A helical minibinder against a Streptomyces DUF3558 protein

The starting design was a 93-residue minibinder that laid its fourth and fifth helices against the strands and adjoining loops of its target, a DUF3558 domain-containing protein from an unclassified Streptomyces. Nothing here was measured: every structure and outcome came from computational prediction.

Target sequence: MACRKYSFVIGLASAVLLLSACSGESEQAAAVLPDRVCWGSTGAFSGKDLGPVTGSGQKVRDDSPAAFDLPQDNKKTSCTLYVDGDIRFHAGAWRLGPGQDFFWDTQEKQHPDKLDMGNKGLVWDDGAVVALTCKRGDATFEVELSLDNGSLPGVPEDPRPYFTGLMKQYYAFATKQLTCGS

Starting binder sequence: MEKILNYSEENKEELVEEFKKDPPKMVEETYEAMLLLTKELKATGDPAKKREVKKKLNGLFRLVYVFQGVADNEHMAALQEMRLKILKVLGEN

Modelled complex:
Amino acid sequence: MACRKYSFVIGLASAVLLLSACSGESEQAAAVLPDRVCWGSTGAFSGKDLGPVTGSGQKVRDDSPAAFDLPQDNKKTSCTLYVDGDIRFHAGAWRLGPGQDFFWDTQEKQHPDKLDMGNKGLVWDDGAVVALTCKRGDATFEVELSLDNGSLPGVPEDPRPYFTGLMKQYYAFATKQLTCGS
Amino acid sequence: MEKILNYSEENKEELVEEFKKDPPKMVEETYEAMLLLTKELKATGDPAKKREVKKKLNGLFRLVYVFQGVADNEHMAALQEMRLKILKVLGEN
Repeated sequence: MACRKYSFVIGLASAVLLLSACSGESEQAAAVLPDRVCWGSTGAFSGKDLGPVTGSGQKVRDDSPAAFDLPQDNKKTSCTLYVDGDIRFHAGAWRLGPGQDFFWDTQEKQHPDKLDMGNKGLVWDDGAVVALTCKRGDATFEVELSLDNGSLPGVPEDPRPYFTGLMKQYYAFATKQLTCGS
Repeated sequence: MEKILNYSEENKEELVEEFKKDPPKMVEETYEAMLLLTKELKATGDPAKKREVKKKLNGLFRLVYVFQGVADNEHMAALQEMRLKILKVLGEN
């Protein structure tokens, strides 16, 4: 049924008829997230929108710096969300060195769809990546943003639109925090 | 290998320096650590042991990400592939 997996395949009772197949999961409380998550109170992501990947659990840990930044002497930052000690979501960012390009070969093996975002972007069943050029004053630098699904199998049910939506949030946040285009 | 299997913020700087000195060796050792932990995770039925091994795999995922931050293009694809494999192993077990 009628877990969200039945988007149909279906069966409702899932909702209706067969809901009991999912009752073990539905009996555990959803992990409670703040309204904004990753990189402090501004937060890159809506906590509600992360529900599908964070799932059920008692204790959420947001392992990220208090602010998003990619200074020349610290070229990477990340947010890892744990629920009860399991990785449920990871967002990463790198400031690329000259000639550096390190995501695309591996991502092609995932049979990704293109994202019309930044310089180039890809989305697949377990994540997304976007490359962008950031202009900040007279400085120009390249950034890659990545999202990785965590350890929960089979979630979210409709992953490519889902990760596309999360990447839109992340891209908007990152470009604003880095003051790209000003 | 022992520091790679027990990655923490405490040994991060030392591991990064080792990676910069000999990237091919560190990539190989990280890959072997992934294979070892995968084997241990699949072999155990004990929930407490599974949690221990998963914790080490979580640490290894973060270490691979740390190495990606200092790696040349030559090694980047291997590191990215390991990161994805670790998440897959964690999700399947």

On helix 4, binder Tyr65 lay across target Lys76, Ser78, His90, Gly92 and Trp94. Binder Phe61 rested on target Ile87 and His90, Asn58 sat against target Tyr82 and Ile87, and Arg62 paired with target Asp63. From helix 5, binder Glu81 and Arg83 formed salt bridges with target Lys109 and Asp148, respectively, while Lys12 on helix 2 lay near target Lys76. Each variant was built on and compared with the best design so far, called the reference.

The variant p.Phe61His/p.Gly91Tyr was computed to be strongly unfavorable. Binder Phe61 had covered target Ile87 and His90, whereas Gly91 had only grazed target Ser151 and Pro153. The variant could not be placed reliably, so there were no new contacts to read. A more polar ring may have suited the target isoleucine poorly, or the tyrosine may have crowded the interface edge.

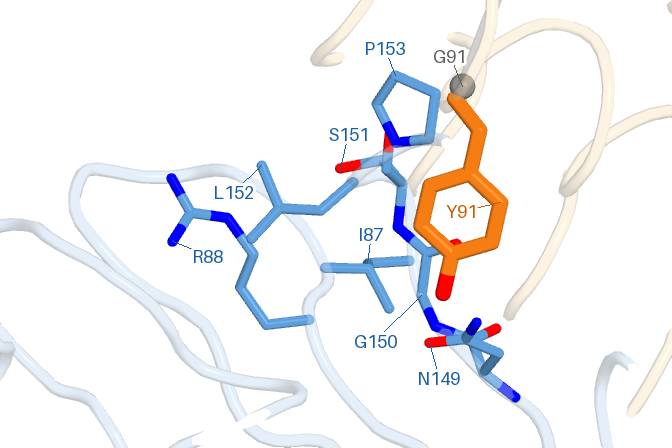
The p.Gly91Tyr swap laid onto the earlier pose near target Ser151 and Pro153, with the old side chain gray, the new one orange and target residues blue. Here and below, any dashes link polar atoms that lie close in one sampled model; the text follows the consensus of the predictions, so the two can differ.

For p.Asn73His/p.Leu87Val, the computed effect was also very unfavorable. Binder Asn73 had hydrogen-bonded to the backbone of target Gly99 and Asp101, and Leu87 had leaned on target Ile87 and Asp148. Histidine presents its polar atoms differently and valine has less reach, so either could have disturbed the fit, but no dependable pose emerged to show it.

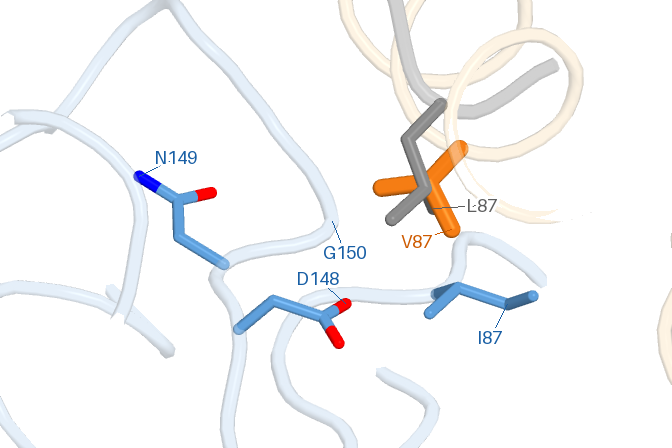
The p.Leu87Val swap beside target Ile87, Asp148, Asn149 and Gly150.

The combination p.Asn58Leu/p.Phe61Ile/p.Met76Tyr was computed to be unfavorable by a wide margin. Binder Asn58 had hydrogen-bonded to the backbone of target Gly85, which a leucine side chain cannot do. Isoleucine removed the flat ring at binder position 61, while Met76 had only brushed target Gln100. The binding mode became uncertain, leaving the helix 4 swaps as plausible but unproven causes.

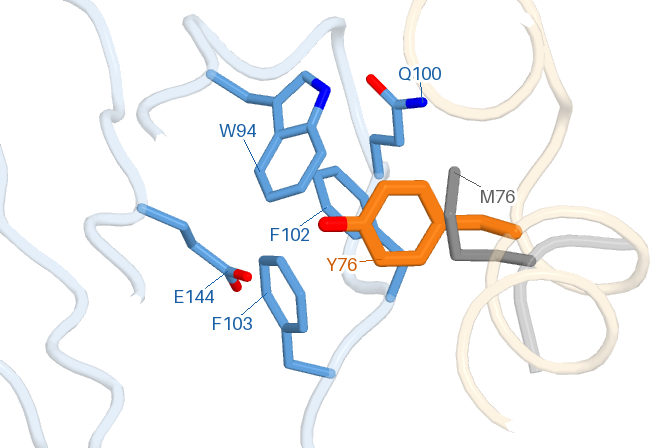
The p.Met76Tyr swap overlaid on the earlier pose, near target Trp94, Gln100 and Phe103.

With p.Lys12Glu/p.Gln68Met/p.Leu84Lys, the computed change was favorable, and this variant replaced the starting design as the reference. Binder Lys12 had faced a like charge in target Lys76, and Glu12 turned that encounter into a salt bridge. Binder Met68 put a flexible nonpolar chain against target Phe103, where glutamine had merely skimmed target Trp94 and Gln100. Binder position 84 stayed peripheral. Both the charge reversal and the new packing could have contributed.

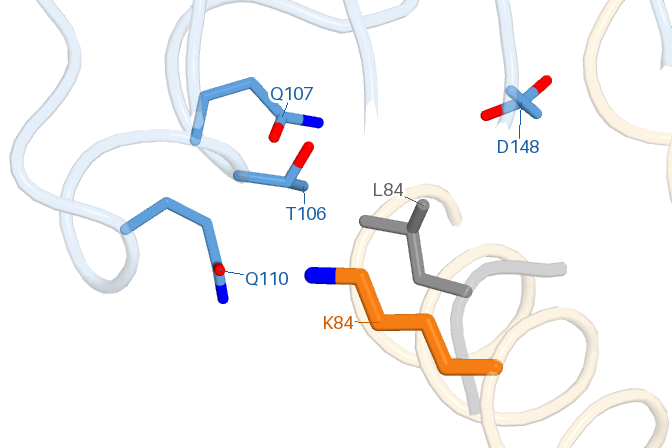
The p.Leu84Lys swap with target Thr106, Gln107, Gln110 and Asp148.

The pair p.Phe61Tyr/p.Arg62Glu was computed to be favorable and was carried forward. Binder Tyr61 kept an aromatic ring on target Ile87 and His90. Binder Glu62 gave up the arginine's salt bridge and put a negative charge near target Asp63, but gained hydrogen bonds to target Thr80 and Tyr82. Elsewhere, binder Arg83 acquired a hydrogen bond to target His90, and Tyr65 lost touch with target Gly92. The new hydrogen bonds may have outweighed the poorer charge match, though neither swap was tried alone.

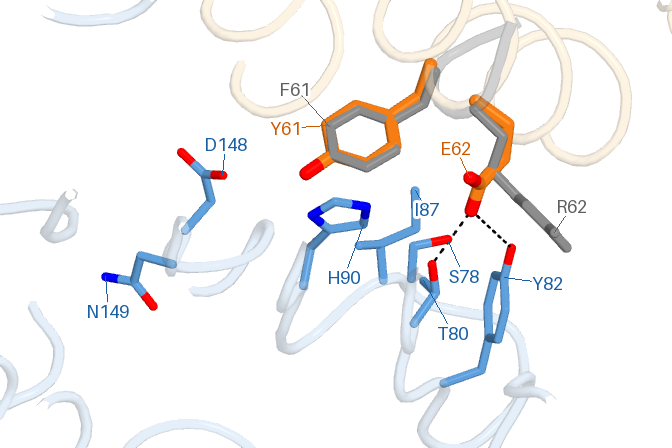
The p.Arg62Glu/p.Phe61Tyr swaps facing target Thr80, Tyr82, Ile87 and His90.

On helix 5, p.Gln80Leu/p.Arg83Lys/p.Lys84Tyr was computed to be unfavorable. Binder Leu80 still touched target Thr106 but lacked the glutamine's contact with target Phe103. Binder Lys83 preserved the salt bridge to target Asp148 without the hydrogen bond to His90, and binder Leu87 drew away from target Ser151. New hydrogen bonds from binder Tyr84 to target Trp124 and Asp148 apparently did not make up for these losses.

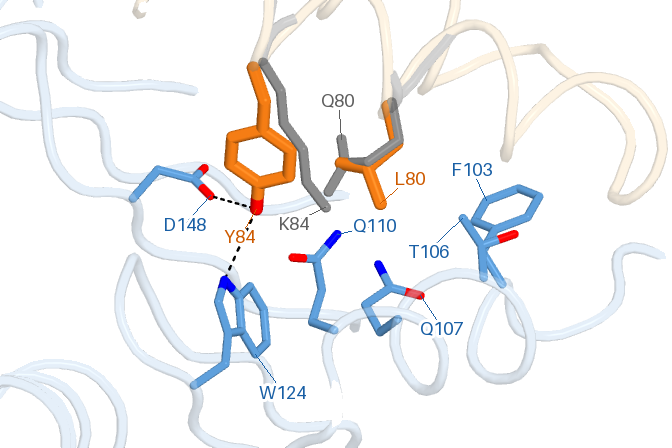
The p.Gln80Leu/p.Lys84Tyr swaps among target Phe103, Thr106, Trp124 and Asp148.

A strongly unfavorable result was computed for p.Glu62Arg/p.Lys84Asp/p.Leu87Phe. In the reference, binder Glu62 bonded to target Thr80 and Tyr82, Lys84 hardly reached the target, and Leu87 fitted against target Ile87, Gly150 and Ser151. The variant had no trustworthy placement. Because Arg62 had been compatible with docking earlier, suspicion fell more on the bulky phenylalanine or the added aspartate.

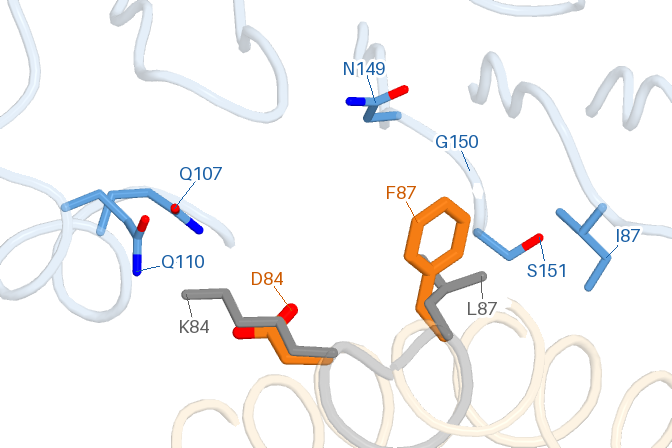
The p.Leu87Phe/p.Lys84Asp swaps laid onto the earlier pose, with target Ile87, Gln107, Gln110 and Ser151.

The variant p.Asn58Asp/p.Glu62Asp/p.Gln80Lys was likewise computed to be highly unfavorable, and its position on the target was unresolved. Aspartate at binder position 58 lacks the amide donor that probably served the backbone of target Gly85, and at position 62 it may have been too short for target Thr80 and Tyr82. Binder Lys80 also introduced a charge where glutamine had lain on target Phe103 and Thr106.

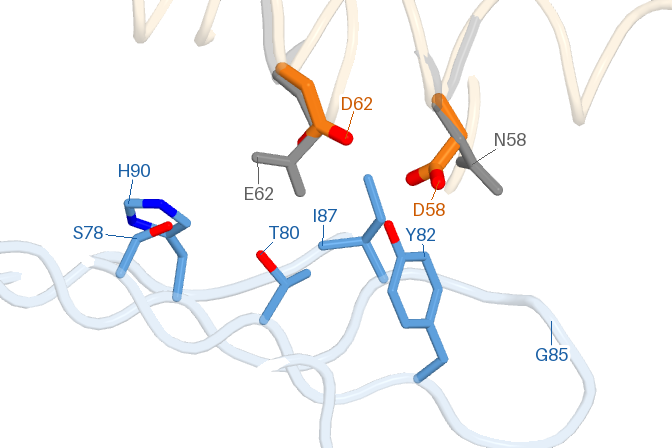
The p.Glu62Asp/p.Asn58Asp swaps superimposed on the earlier pose, near target Thr80, Tyr82 and Gly85.

The swaps p.Glu12Tyr/p.Tyr65Trp/p.Gly69Thr were computed to be favorable and gave the new reference. Binder Trp65 lost the tyrosine's hydrogen bond to the backbone of target Ala93, but spread over target Thr77, Gly92 and Ala93 as well as Lys76, Ser78, His90 and Trp94. Binder Thr69 added a side chain against target Lys76 and Trp94, retaining the backbone bond to Gln100 though not that to Trp94. Binder Tyr12 met target Lys76 through packing in place of a salt bridge.

Around these, binder Lys54 paired with target Asp86, and Ala71 bonded through its backbone to target Gln100. Target Phe103 now met binder Asn73 instead of Met68 and Gln80, and binder Met76 left target Phe102. Fuller coverage of the strands was a likely source of the gain, without any single swap being isolated.

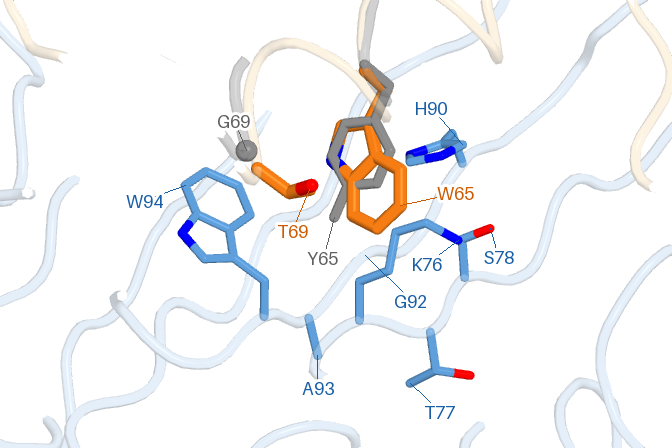
The p.Tyr65Trp/p.Gly69Thr swaps over target Lys76, Ser78, His90, Gly92 and Trp94.

For p.Glu62Thr/p.Trp65Tyr/p.Met76Ile, the computed outcome was unfavorable. Binder Thr62 lost the hydrogen bond to target Thr80 and scarcely reached Tyr82. Binder Tyr65 regained its bond to the backbone of target Ala93 but covered less of the sheet, while Ile76 stayed on target Phe103. Binder Asn73 returned to the backbone of target Gly99 and Asp101. The result was consistent with a preference for glutamate and tryptophan at these helix 4 positions.

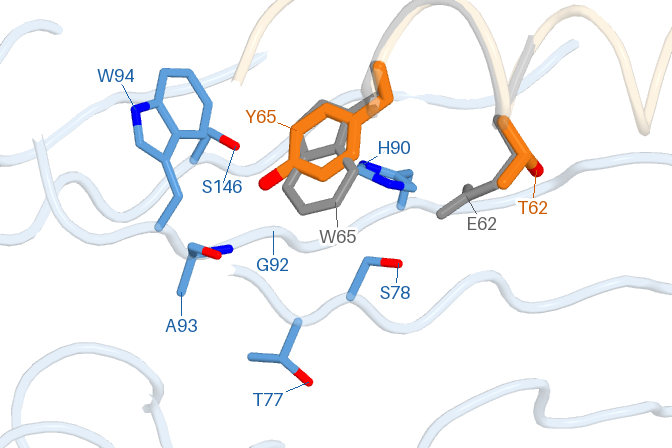
The p.Trp65Tyr/p.Glu62Thr swaps with target Ser78, His90, Ala93 and Trp94.

The pair p.Tyr61Phe/p.Met76Asp was computed to be severely unfavorable, with no convincing docked arrangement. Binder Met76 had lain against target Phe103, and a carboxylate is a poor partner for an aromatic face. That seemed the likelier problem, since phenylalanine at binder position 61 had docked in earlier designs, but a cost from losing the hydroxyl could not be excluded.

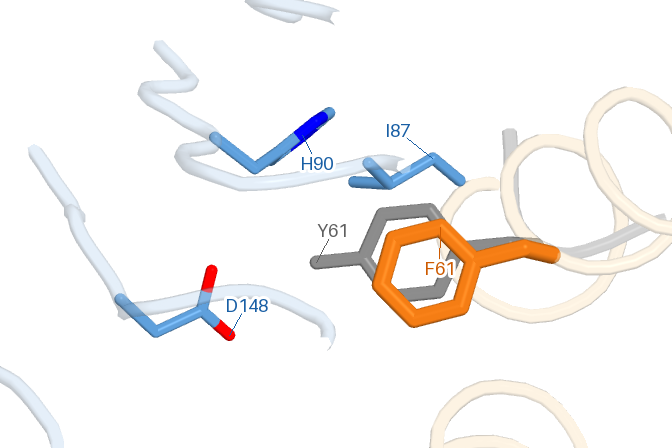
The p.Tyr61Phe swap beside target Ile87, His90 and Asp148.

A large unfavorable effect was computed for p.Tyr12Arg/p.Asn58His. Binder Arg12 replaced ring packing on target Lys76 with a like charge. Binder His58 kept the asparagine's contacts, including the bond to target Gly85, and also touched target Asp86. Farther off, binder Gln80 lost target Thr106, and Leu87 lost target Gly150 and Ser151. Repulsion and a loosened helix 5 offered a reasonable explanation.

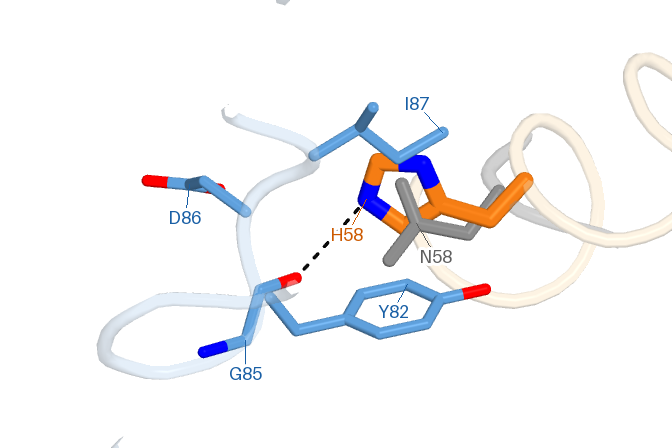
The p.Asn58His swap with target Tyr82, Gly85, Asp86 and Ile87.

The variant p.Asn58Asp/p.Arg83Lys was computed to be strongly unfavorable, and the binder shifted on the target. Binder Asp58 found a salt bridge with target Arg61 but let go of Gly85 and Ile87, while binder Lys83 held target Asp148 without His90. Binder Tyr7 and Glu9 now engaged target Lys76, but the links from binder Lys54 to target Asp86 and from Glu62 to target Thr80 were gone. The new pairings seemed poor compensation for the original seating of helix 4.

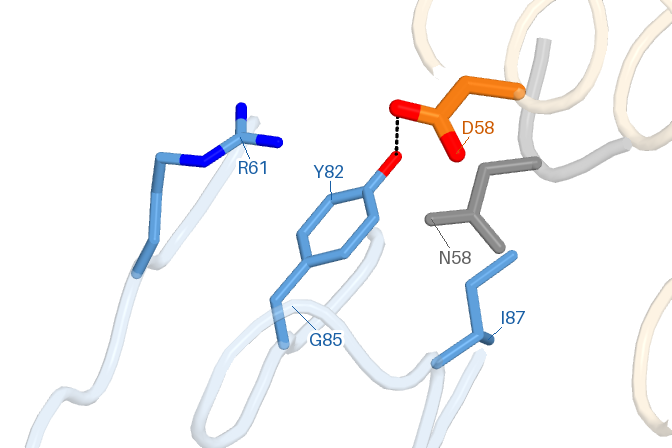
The p.Asn58Asp swap near target Arg61, Tyr82, Gly85 and Ile87.

Together, p.Glu9Asp/p.Ala77Gly/p.Arg83Met were computed to be unfavorable. Binder Asp9 withdrew a like charge from target Asp63, but Met83 could reproduce neither the arginine's salt bridge to target Asp148 nor its hydrogen bond to His90. Glycine may also have destabilized helix 5, where binder Met76 and Gln80 lost their hold on target Phe103 and Thr106.

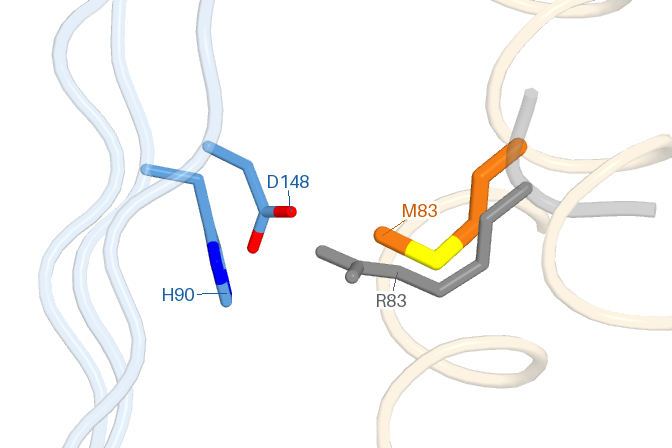
The p.Arg83Met swap facing target His90 and Asp148.

With p.Glu9Gln/p.Tyr61His/p.Val66Leu, the computed result was very unfavorable. The local contacts did little to explain it: binder Gln9 had no steady partner, His61 still met target Ile87 and His90, and Leu66 still met target Lys76. The binder as a whole moved, however, separating its Glu62, Thr69 and Gln80 from target Thr80, Lys76 and Thr106, respectively.

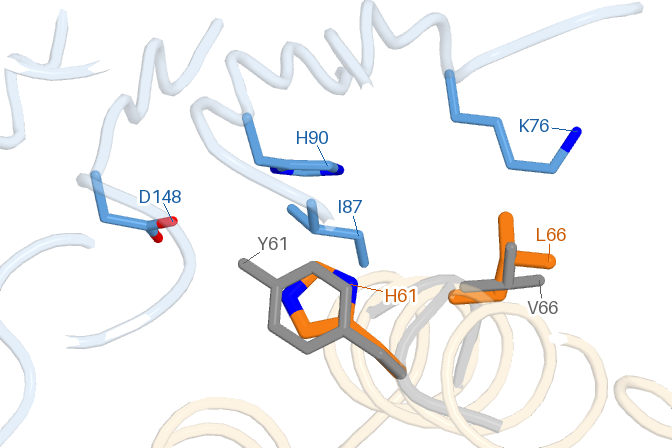
The p.Tyr61His/p.Val66Leu swaps with target Lys76, Ile87, His90 and Asp148.

The combination p.Tyr61Phe/p.Asn73Lys/p.Met76Gln was computed to be heavily unfavorable. Binder Phe61 kept the tyrosine's packing partners, but positions 73 and 76 both left target Phe103, with Lys73 turning to a salt bridge with target Asp105. Binder Met68 picked up target Phe103, yet the hydrogen bonds from binder Glu62 to target Thr80 and from Ala71 to target Gln100 disappeared. A more polar surface opposite the target phenylalanine may have been costly, though the missing hydroxyl again remained a possible cause.

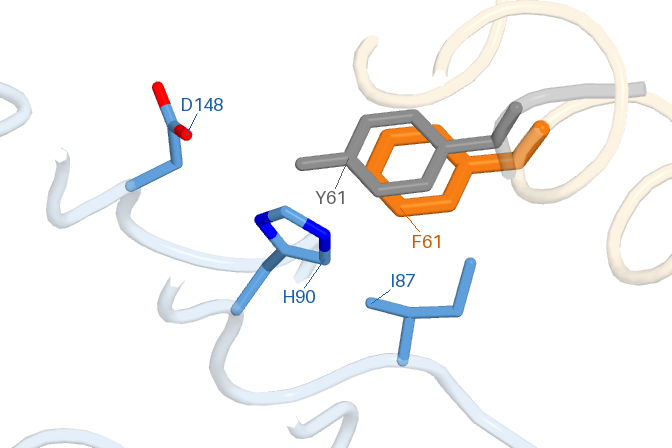
The p.Tyr61Phe swap shown against target Ile87, His90 and Asp148.

The variant p.Met76Tyr/p.Ala77Glu/p.Arg83Lys was computed to be about neutral and was not adopted. Binder Tyr76 stayed on target Phe103, reached Thr106 and hydrogen-bonded to Gln107. Binder Glu77, replacing an alanine with little contact, lay on target Thr106 and paired with Lys109. These gains may have offset the hydrogen bond to target His90 that binder Lys83 again failed to make.

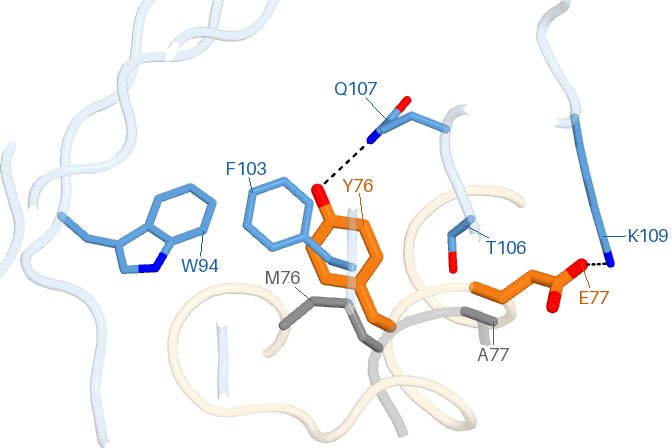
The p.Met76Tyr/p.Ala77Glu swaps near target Phe103, Thr106, Gln107 and Lys109.

The best design overall carried p.Lys12Tyr/p.Phe61Tyr/p.Arg62Glu/p.Tyr65Trp/p.Gln68Met/p.Gly69Thr/p.Leu84Lys relative to the start. It was computed to be far more favorable than the starting design, with a confidently predicted interface.

Final binder sequence: MEKILNYSEENYEELVEEFKKDPPKMVEETYEAMLLLTKELKATGDPAKKREVKKKLNGLYELVWVFMTVADNEHMAALQEMRKKILKVLGEN

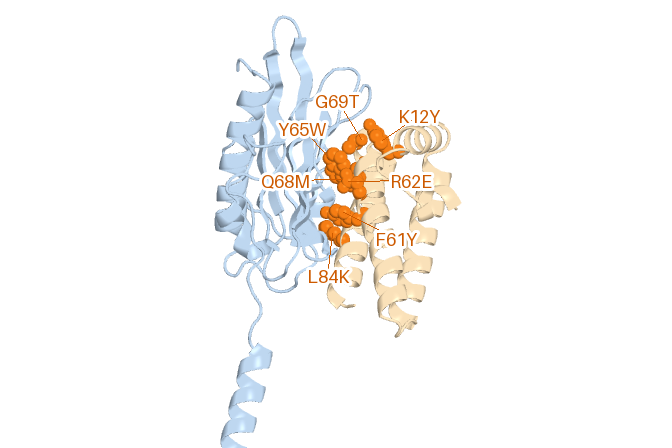
The whole final complex, with the target pale blue, the binder pale orange and side chains that differ from the start as orange spheres.

The predictions favored a binder that covered the target's strands with large aromatic side chains from helix 4: Trp65 across the surface from target Lys76 to Trp94, supported by Val66 and Thr69, and Tyr61 on target Ile87 and His90. Around these they favored polar groups of suitable reach, with binder Asn58 at the backbone of target Gly85, Glu62 at target Thr80, Lys54 at target Asp86, and Arg83 spanning target Asp148 and His90. Binder position 12 did best with an aromatic or acidic partner for target Lys76, position 76 with methionine or tyrosine on target Phe103, and position 87 with leucine beside target Ile87.

The predictions argued against a positive charge at binder position 12, replacing Asn58, histidine or isoleucine at 61, aspartate or glutamine at 76, losing the charge at 83, and resizing Leu87. Since the swaps came in groups, these preferences remained inferences. Added salt bridges did not rescue variants that lost the established packing and hydrogen bonds.